The target is a four helix bundle protein with this sequence: MNYNLPSHLSDLPVYRKAMDIITLSRSISTYLNHDLSYLNSDGSEDNDIYFSGDIVQQSTNLAPEIINAERERYSEKKHQHLESLERLTSKLYSNCRRLERSKSNGKDFLPILKDELKKFKTLQRNWMMTL

The starting design is a minibinder of 81 residues: ESLLERYIKKFIPFAIFHIKQFLRSSGIEVDDDEEDAVSLFLEFVKSGSGGKELFSDLLFVGEKFLERYEEEAEEEEEEEQ

A model of the two together, with the target as the first chain:
Amino acid sequence: MNYNLPSHLSDLPVYRKAMDIITLSRSISTYLNHDLSYLNSDGSEDNDIYFSGDIVQQSTNLAPEIINAERERYSEKKHQHLESLERLTSKLYSNCRRLERSKSNGKDFLPILKDELKKFKTLQRNWMMTL
Amino acid sequence: ESLLERYIKKFIPFAIFHIKQFLRSSGIEVDDDEEDAVSLFLEFVKSGSGGKELFSDLLFVGEKFLERYEEEAEEEEEEEQ
Repeated sequence: MNYNLPSHLSDLPVYRKAMDIITLSRSISTYLNHDLSYLNSDGSEDNDIYFSGDIVQQSTNLAPEIINAERERYSEKKHQHLESLERLTSKLYSNCRRLERSKSNGKDFLPILKDELKKFKTLQRNWMMTL
Repeated sequence: ESLLERYIKKFIPFAIFHIKQFLRSSGIEVDDDEEDAVSLFLEFVKSGSGGKELFSDLLFVGEKFLERYEEEAEEEEEEEQ
């Protein structure tokens, strides 16, 4: 067990929210992909599949950036991880807006993910003040 | 139809989809018209055979739907001023 990861991270609200976001992204993407695969039988909706995969990939990378920022001792490298985290969050939000235009019934769940991303941005700012 | 009913109607197909996917991945044959998937899943979880994580995830997603319902109800109150 890593000495700083389990107990410190489990108490960190921004880390817990990142784990919530991957749960949402994974479950929503799986549901979207089922519908989008059906829609693609006529060859018309290929790009939405890629955006659906992107939200999972981007969400999966949130926690590593938080861990890297927590572990980094040097201010400049710590800020690089925080900037990466902000970029991931912005890309994730943008992809959610893109997927809301899809023909999948899964589009109705993307507002939930967007709301959690807004809460995540607030938690990130609060956490940055403690670093 | 109330806002709550609309959100529940969107959530039910989402939940059933994930439950059927889980049951199939566990080796249980579930076809597309299976009407007992939820009951079968709950017995699977209660027996300790697995599915606790999915059960928690579905409760979490359901909770987030309720949060949106509450937010939309508050917005409607503000519009009534």

The site is a helical surface formed by two stretches of the target chain. Target residues L24, I28, Y31, F109 and I112 make a hydrophobic patch, bordered by polar S27 and T30 and by charged residues such as D108, D115, E116 and K119. The binder meets it with F14, F17 and H18 from helix 1 and F60, V61 and F65 from helix 3. Binder K10, K64 and R68 add salt bridges to target D108, E116 and D115, respectively.

All structures and binding outcomes here are computed, not measured. Each step makes one or two swaps in the parent, meaning the best design so far.

We begin with S39→A. Modelled in complex with the target, this variant seems to bind about as well as the parent. Position 39 lies on binder helix 2, and neither serine nor alanine makes a lasting contact with the target, so the lost hydroxyl appears to have no role at the interface. The starting design remains the parent.

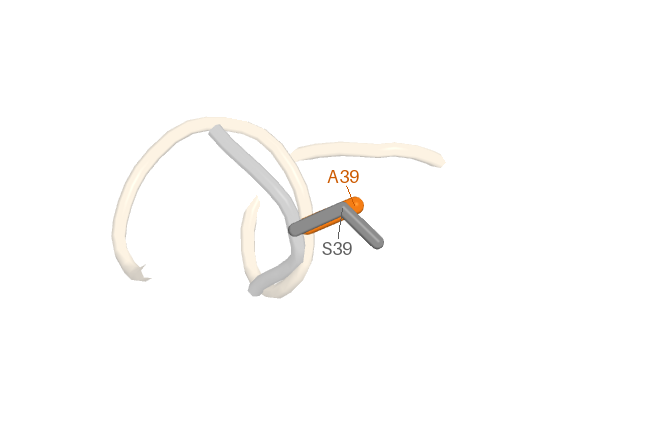
S39→A is shown with the old side chain in gray and the new in orange; target residues, blue in these close-ups, are too distant to appear here. In every panel, a dashed line is a polar contact in that particular model; the text goes by what most predictions agree on, which may be fewer bonds.

Introducing F14→W and F60→V together lowers the predicted affinity. On binder helix 1, tryptophan lies against target S27, I28, Y31 and F109, as phenylalanine does. On helix 3, the short valine gives up the contacts with target D20 and L24. Binder H18 also stops touching target T30, and binder D57 parts from target T23. Valine may be too small, or the larger indole may disturb its neighbours, but this step cannot separate the two effects. Neither swap is kept.

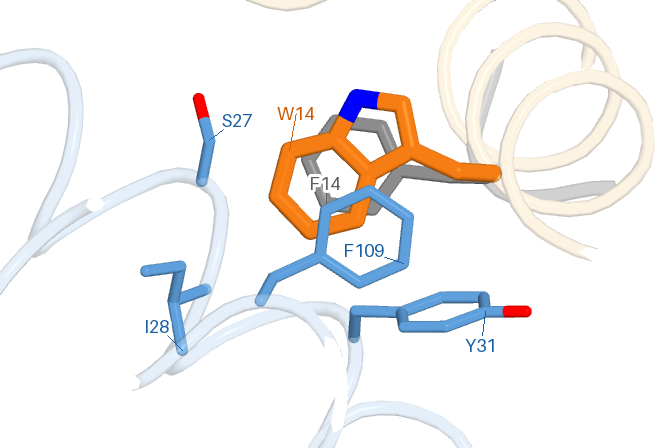
The F14→W swap is shown with target S27, I28, Y31 and F109.

The computed outcome of F44→M with F60→L is a gain in binding. Position 44, on binder helix 2, has no persistent target contact before or after. At position 60, leucine retains the contacts with target D20 and L24 and also reaches T23. A branched aliphatic side chain may fit this edge of the patch better than a flat ring, although methionine could also contribute through the binder's own fold. Both swaps pass into the new parent.

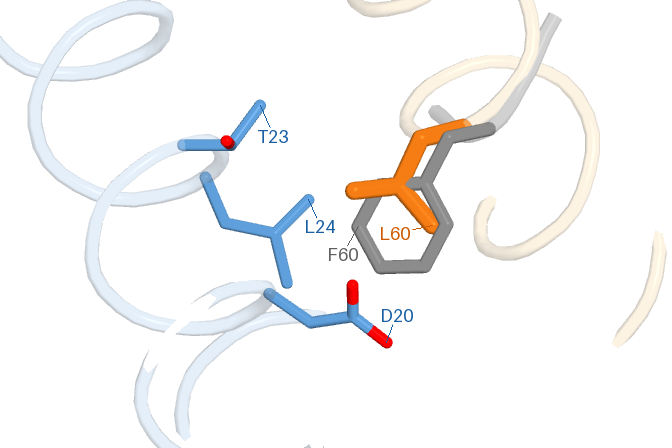
The F60→L swap is shown beside target D20, T23 and L24.

S26→Q is predicted to leave the binder neither tighter nor looser than this parent. Although position 26 belongs to binder helix 1, neither serine nor the longer glutamine settles against the target. Sitting on an interface helix does not by itself make a residue part of the interface. The parent keeps serine.

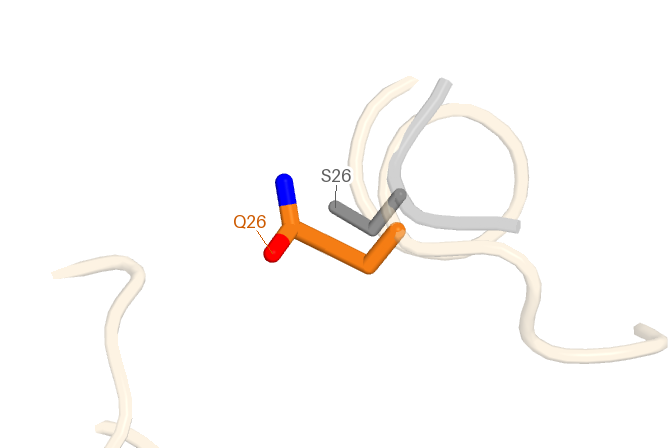
In this view of S26→Q, no target residue is near enough to draw.

With Q21→K, the binder is expected to bind about as tightly as before. Glutamine at this helix 1 position has no stable partner on the target, whereas lysine rests against target T30. The added contact may be worth too little to offset the cost of restraining a flexible side chain. The swap is not carried forward.

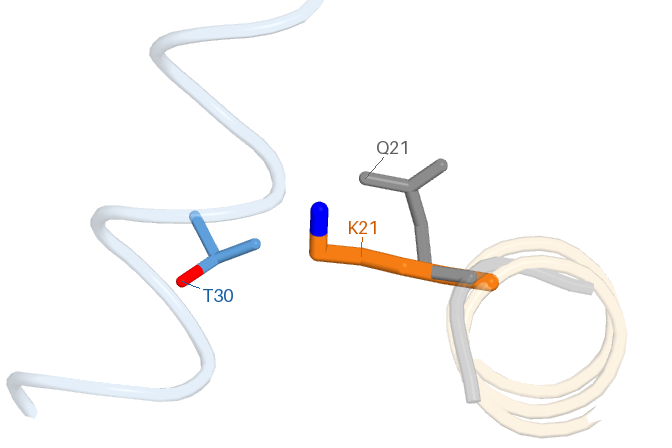
The Q21→K swap is shown with target T30.

Next the binder is changed by F14→R, and a large impairment of predicted binding follows. In the parent, the phenyl ring nestles among target S27, I28, Y31 and F109. The variant cannot be placed reliably on the target, so its contacts are unknown. A plausible reason is that arginine would have to bury a charge in largely nonpolar surroundings while giving up the ring's fit. F14 stays.

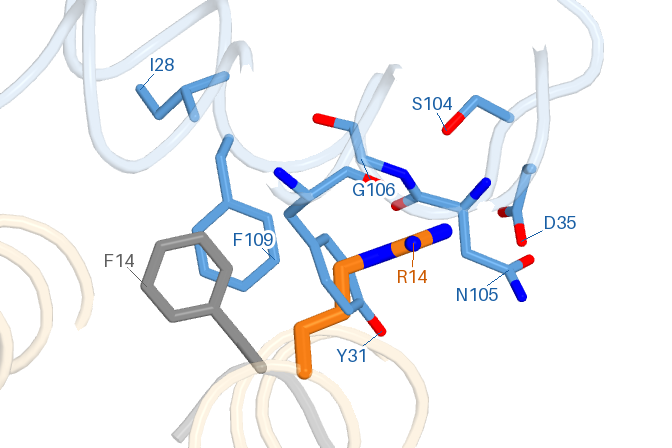
The F14→R variant is laid onto the parent's pose, with target I28, Y31, D35 and F109 among the residues drawn.

The F14→T variant appears, when modelled, to be a far weaker binder. Again there is no trustworthy bound arrangement to inspect. Threonine is uncharged, so charge alone cannot account for the sensitivity of this position. Being short and polar, it probably cannot replace the broad surface that phenylalanine offers to target I28, Y31 and F109. The parent is unchanged.

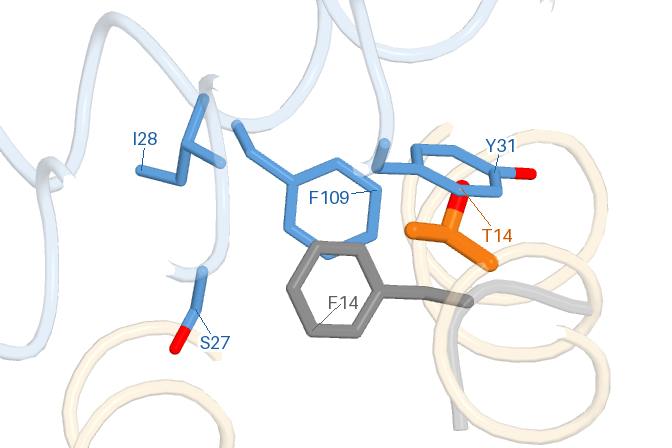
The F14→T variant is overlaid on the parent's pose beside target S27, I28, Y31 and F109.

Introducing F17→H into binder helix 1 reduces the computed affinity. Phenylalanine lies along target T30, Y31 and H34, while histidine keeps Y31 and H34 but loses T30. Its smaller, more polar ring likely covers this stretch of helix less well and is harder to strip of water. The swap is dropped.

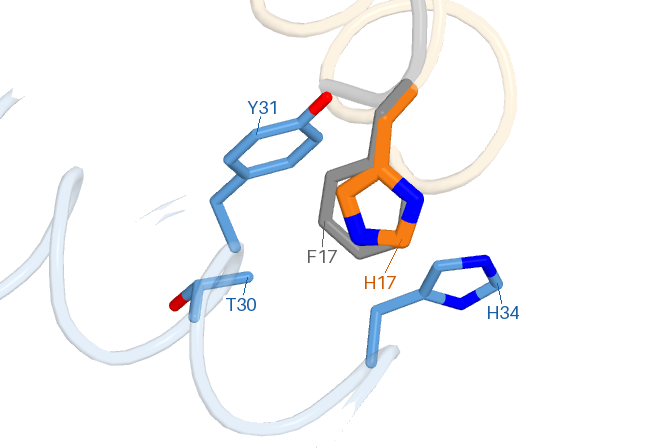
The F17→H swap is shown with target T30, Y31 and H34.

The outcome of pairing F14→I with H18→K is a large predicted loss of binding. The parent's H18 hydrogen bonds to the backbone of target S27 and touches target S27 and T30, right beside the seat of binder F14. The variant yields no dependable complex. Isoleucine is hydrophobic but lacks a ring, and lysine may not reproduce histidine's hydrogen bond geometry. Either or both could be responsible, and neither is kept.

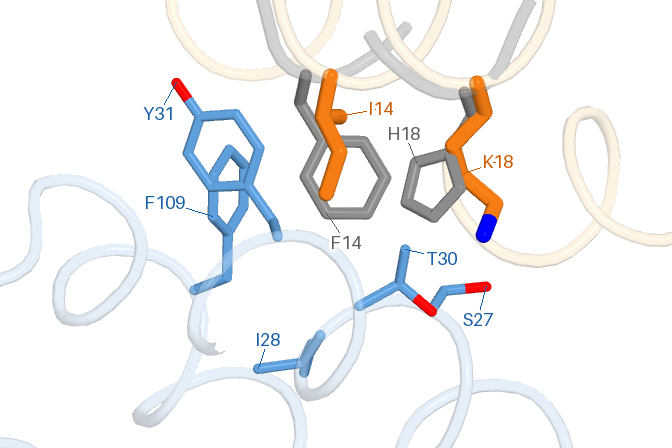
F14→I and H18→K are shown with target S27, I28, T30, Y31 and F109.

E71→K, on binder helix 3, is predicted to make binding neither appreciably tighter nor looser. Glutamate sits near the similarly charged target D115, and lysine turns that pairing into a salt bridge. However, it also brings a positive charge close to target K118, and binder R68 loses its contact with target I112. These effects may roughly cancel, which is a reason to look at all the neighbours before reversing a charge. The parent keeps E71.

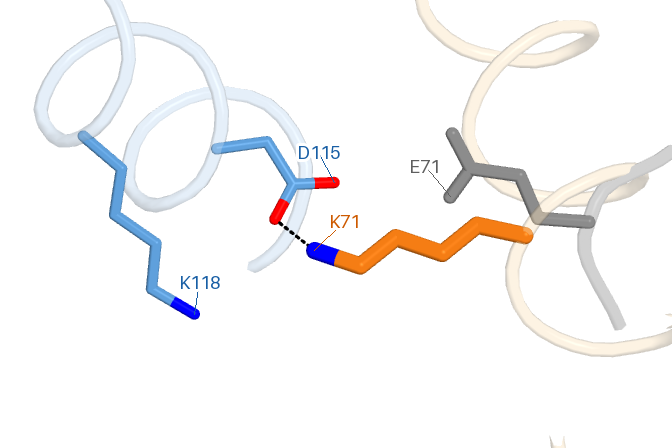
The E71→K swap is shown with target D115 and K118.

With F17→M and L60→W, the binder is expected to bind less tightly. Methionine still touches target T30, Y31 and H34. Tryptophan keeps target D20 and L24 but trades T23 for E116. Elsewhere, binder F14 loses target I28, and binder K64 no longer lies against target E116, though it also escapes the like charge of target K17. The bulky indole may shift the interface, or methionine may be a poor substitute for a ring. Both swaps are discarded.

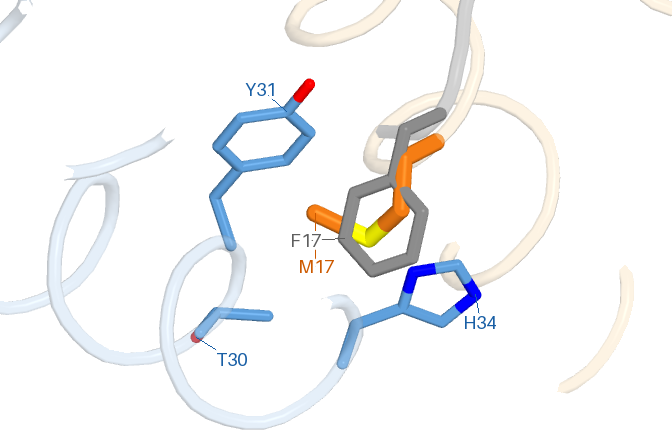
The F17→M swap is shown beside target T30, Y31 and H34.

The next step combines F17→L with F65→R, and what follows is a severe impairment of modelled binding. In the parent, F17 covers target T30, Y31 and H34, while F65 leans on target F109 and I112. The variant's placement is too uncertain to reveal new contacts. Removing a ring from each interface helix while bringing a charge to the hydrophobic patch is a likely cause, though each swap's share is unknown. The parent stands.

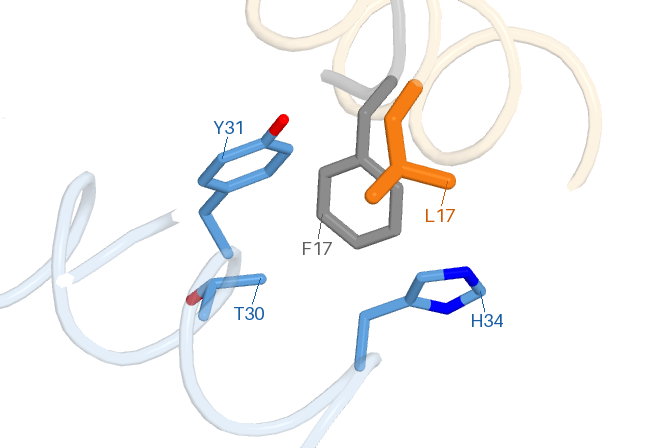
F17→L is shown with target T30, Y31 and H34, with the variant laid onto the parent's pose.

The variant carrying K64→T and E67→R on helix 3 is seemingly a weaker binder in the modelled complex. In the parent, K64 forms a salt bridge with target E116, and E67 forms one with target K119, although each also has like charge nearby. Threonine still touches target I112 and E116 but cannot form a salt bridge. Arginine takes over the pairing with target E116, yet faces target K119 with a positive charge. The original arrangement probably complements this mixed surface better, and it is retained.

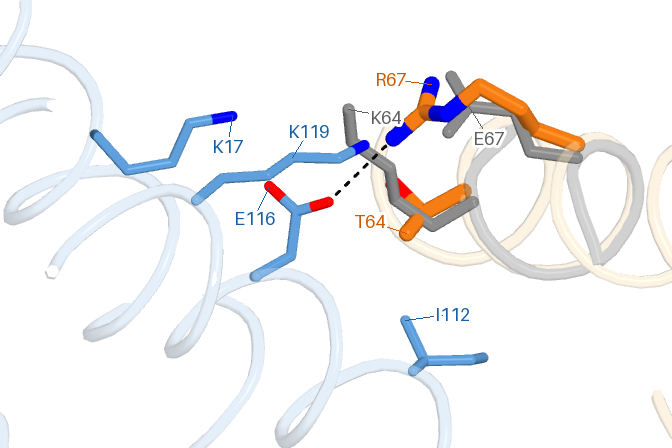
K64→T and E67→R are shown with target K17, I112, E116 and K119.

Introducing F14→G sharply lowers the predicted affinity, and no reliable binding position emerges. Glycine leaves no side chain to meet target S27, I28, Y31 and F109, and its flexibility may also weaken binder helix 1. Together with the arginine and threonine results, this suggests that the phenyl ring anchors the interface. F14 is kept.

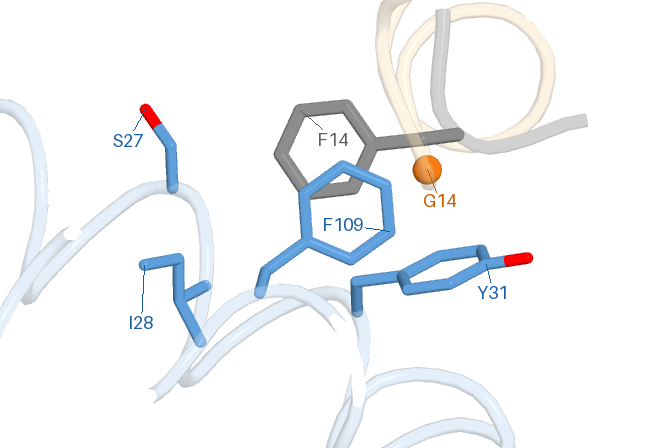
The F14→G variant is superimposed on the parent's pose, with target S27, I28, Y31 and F109.

The predicted outcome of L66→F is a gain in binding. Neither leucine nor phenylalanine at this helix 3 position makes a sustained target contact, so direct contacts do not explain the result. What does appear is a contact between binder F11, on helix 1, and target F109. The larger side chain may adjust how the binder's helices fit together and so bring F11 to the patch. This variant becomes the parent.

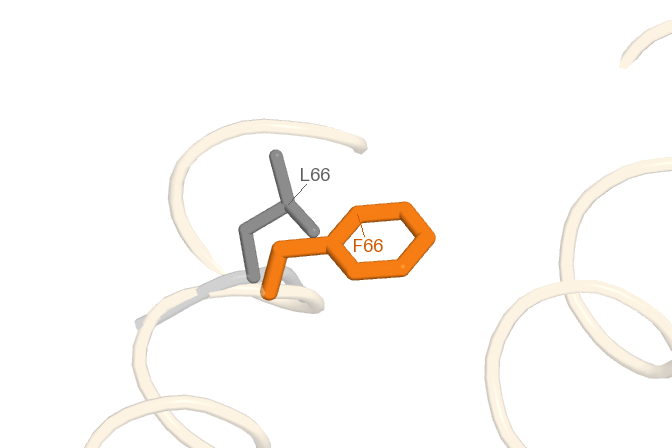
In this view of L66→F, no target residue lies close enough to be shown.

F65→T together with E79→A is predicted to make a looser binder than the new parent. Threonine only grazes target F109 and I112, where phenylalanine sits snugly. Binder F11 also loses target F109, and binder V61 loses target L24. Position 79, near the end of helix 3, has no regular target contact in either form. Loss of the ring at 65 is therefore the likelier cause, though it is not tested alone. Neither swap is adopted.

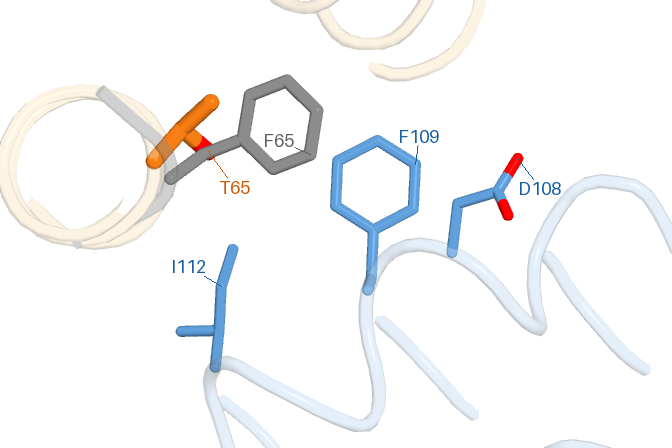
The F65→T swap is shown with target D108, F109 and I112.

The best design overall carries F44→M, F60→L and L66→F. It is predicted to bind far better than the starting design, and its interface is modelled with confidence.

Its sequence is: ESLLERYIKKFIPFAIFHIKQFLRSSGIEVDDDEEDAVSLFLEMVKSGSGGKELFSDLLLVGEKFFERYEEEAEEEEEEEQ

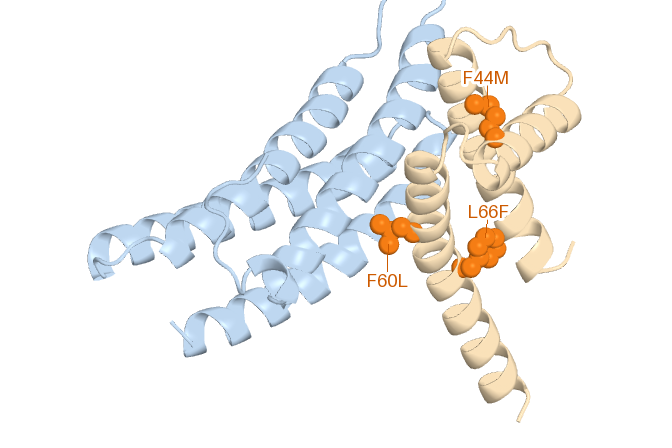
The whole final complex shows the target in pale blue and the binder in pale orange, with side chains that differ from the start as orange spheres.

For this target, the predictions favor a binder that covers the hydrophobic patch with well-fitted nonpolar side chains. The clearest preference is for phenylalanine at binder position 14, against target I28, Y31 and F109. Phenylalanine is also favored at 17, along target T30, Y31 and H34. On the less direct evidence of paired swaps, the binder does best with histidine at 18 for the backbone of target S27, leucine at 60 beside target T23 and L24, and phenylalanine at 65 over target F109 and I112.

Around that core, the favored design keeps binder K10, K64, E67 and R68 opposite target D108, E116, K119 and D115, respectively. Positions without direct contact deserve attention too, since binder F66 improves predicted binding and M44 accompanies a gain. The predictions argue against small, polar or charged replacements for the interface phenylalanines and, more tentatively, against tryptophan at 14 or 60 and valine at 60. They show little reward for an extra contact at the rim, or for a salt bridge that brings a new repulsion with it.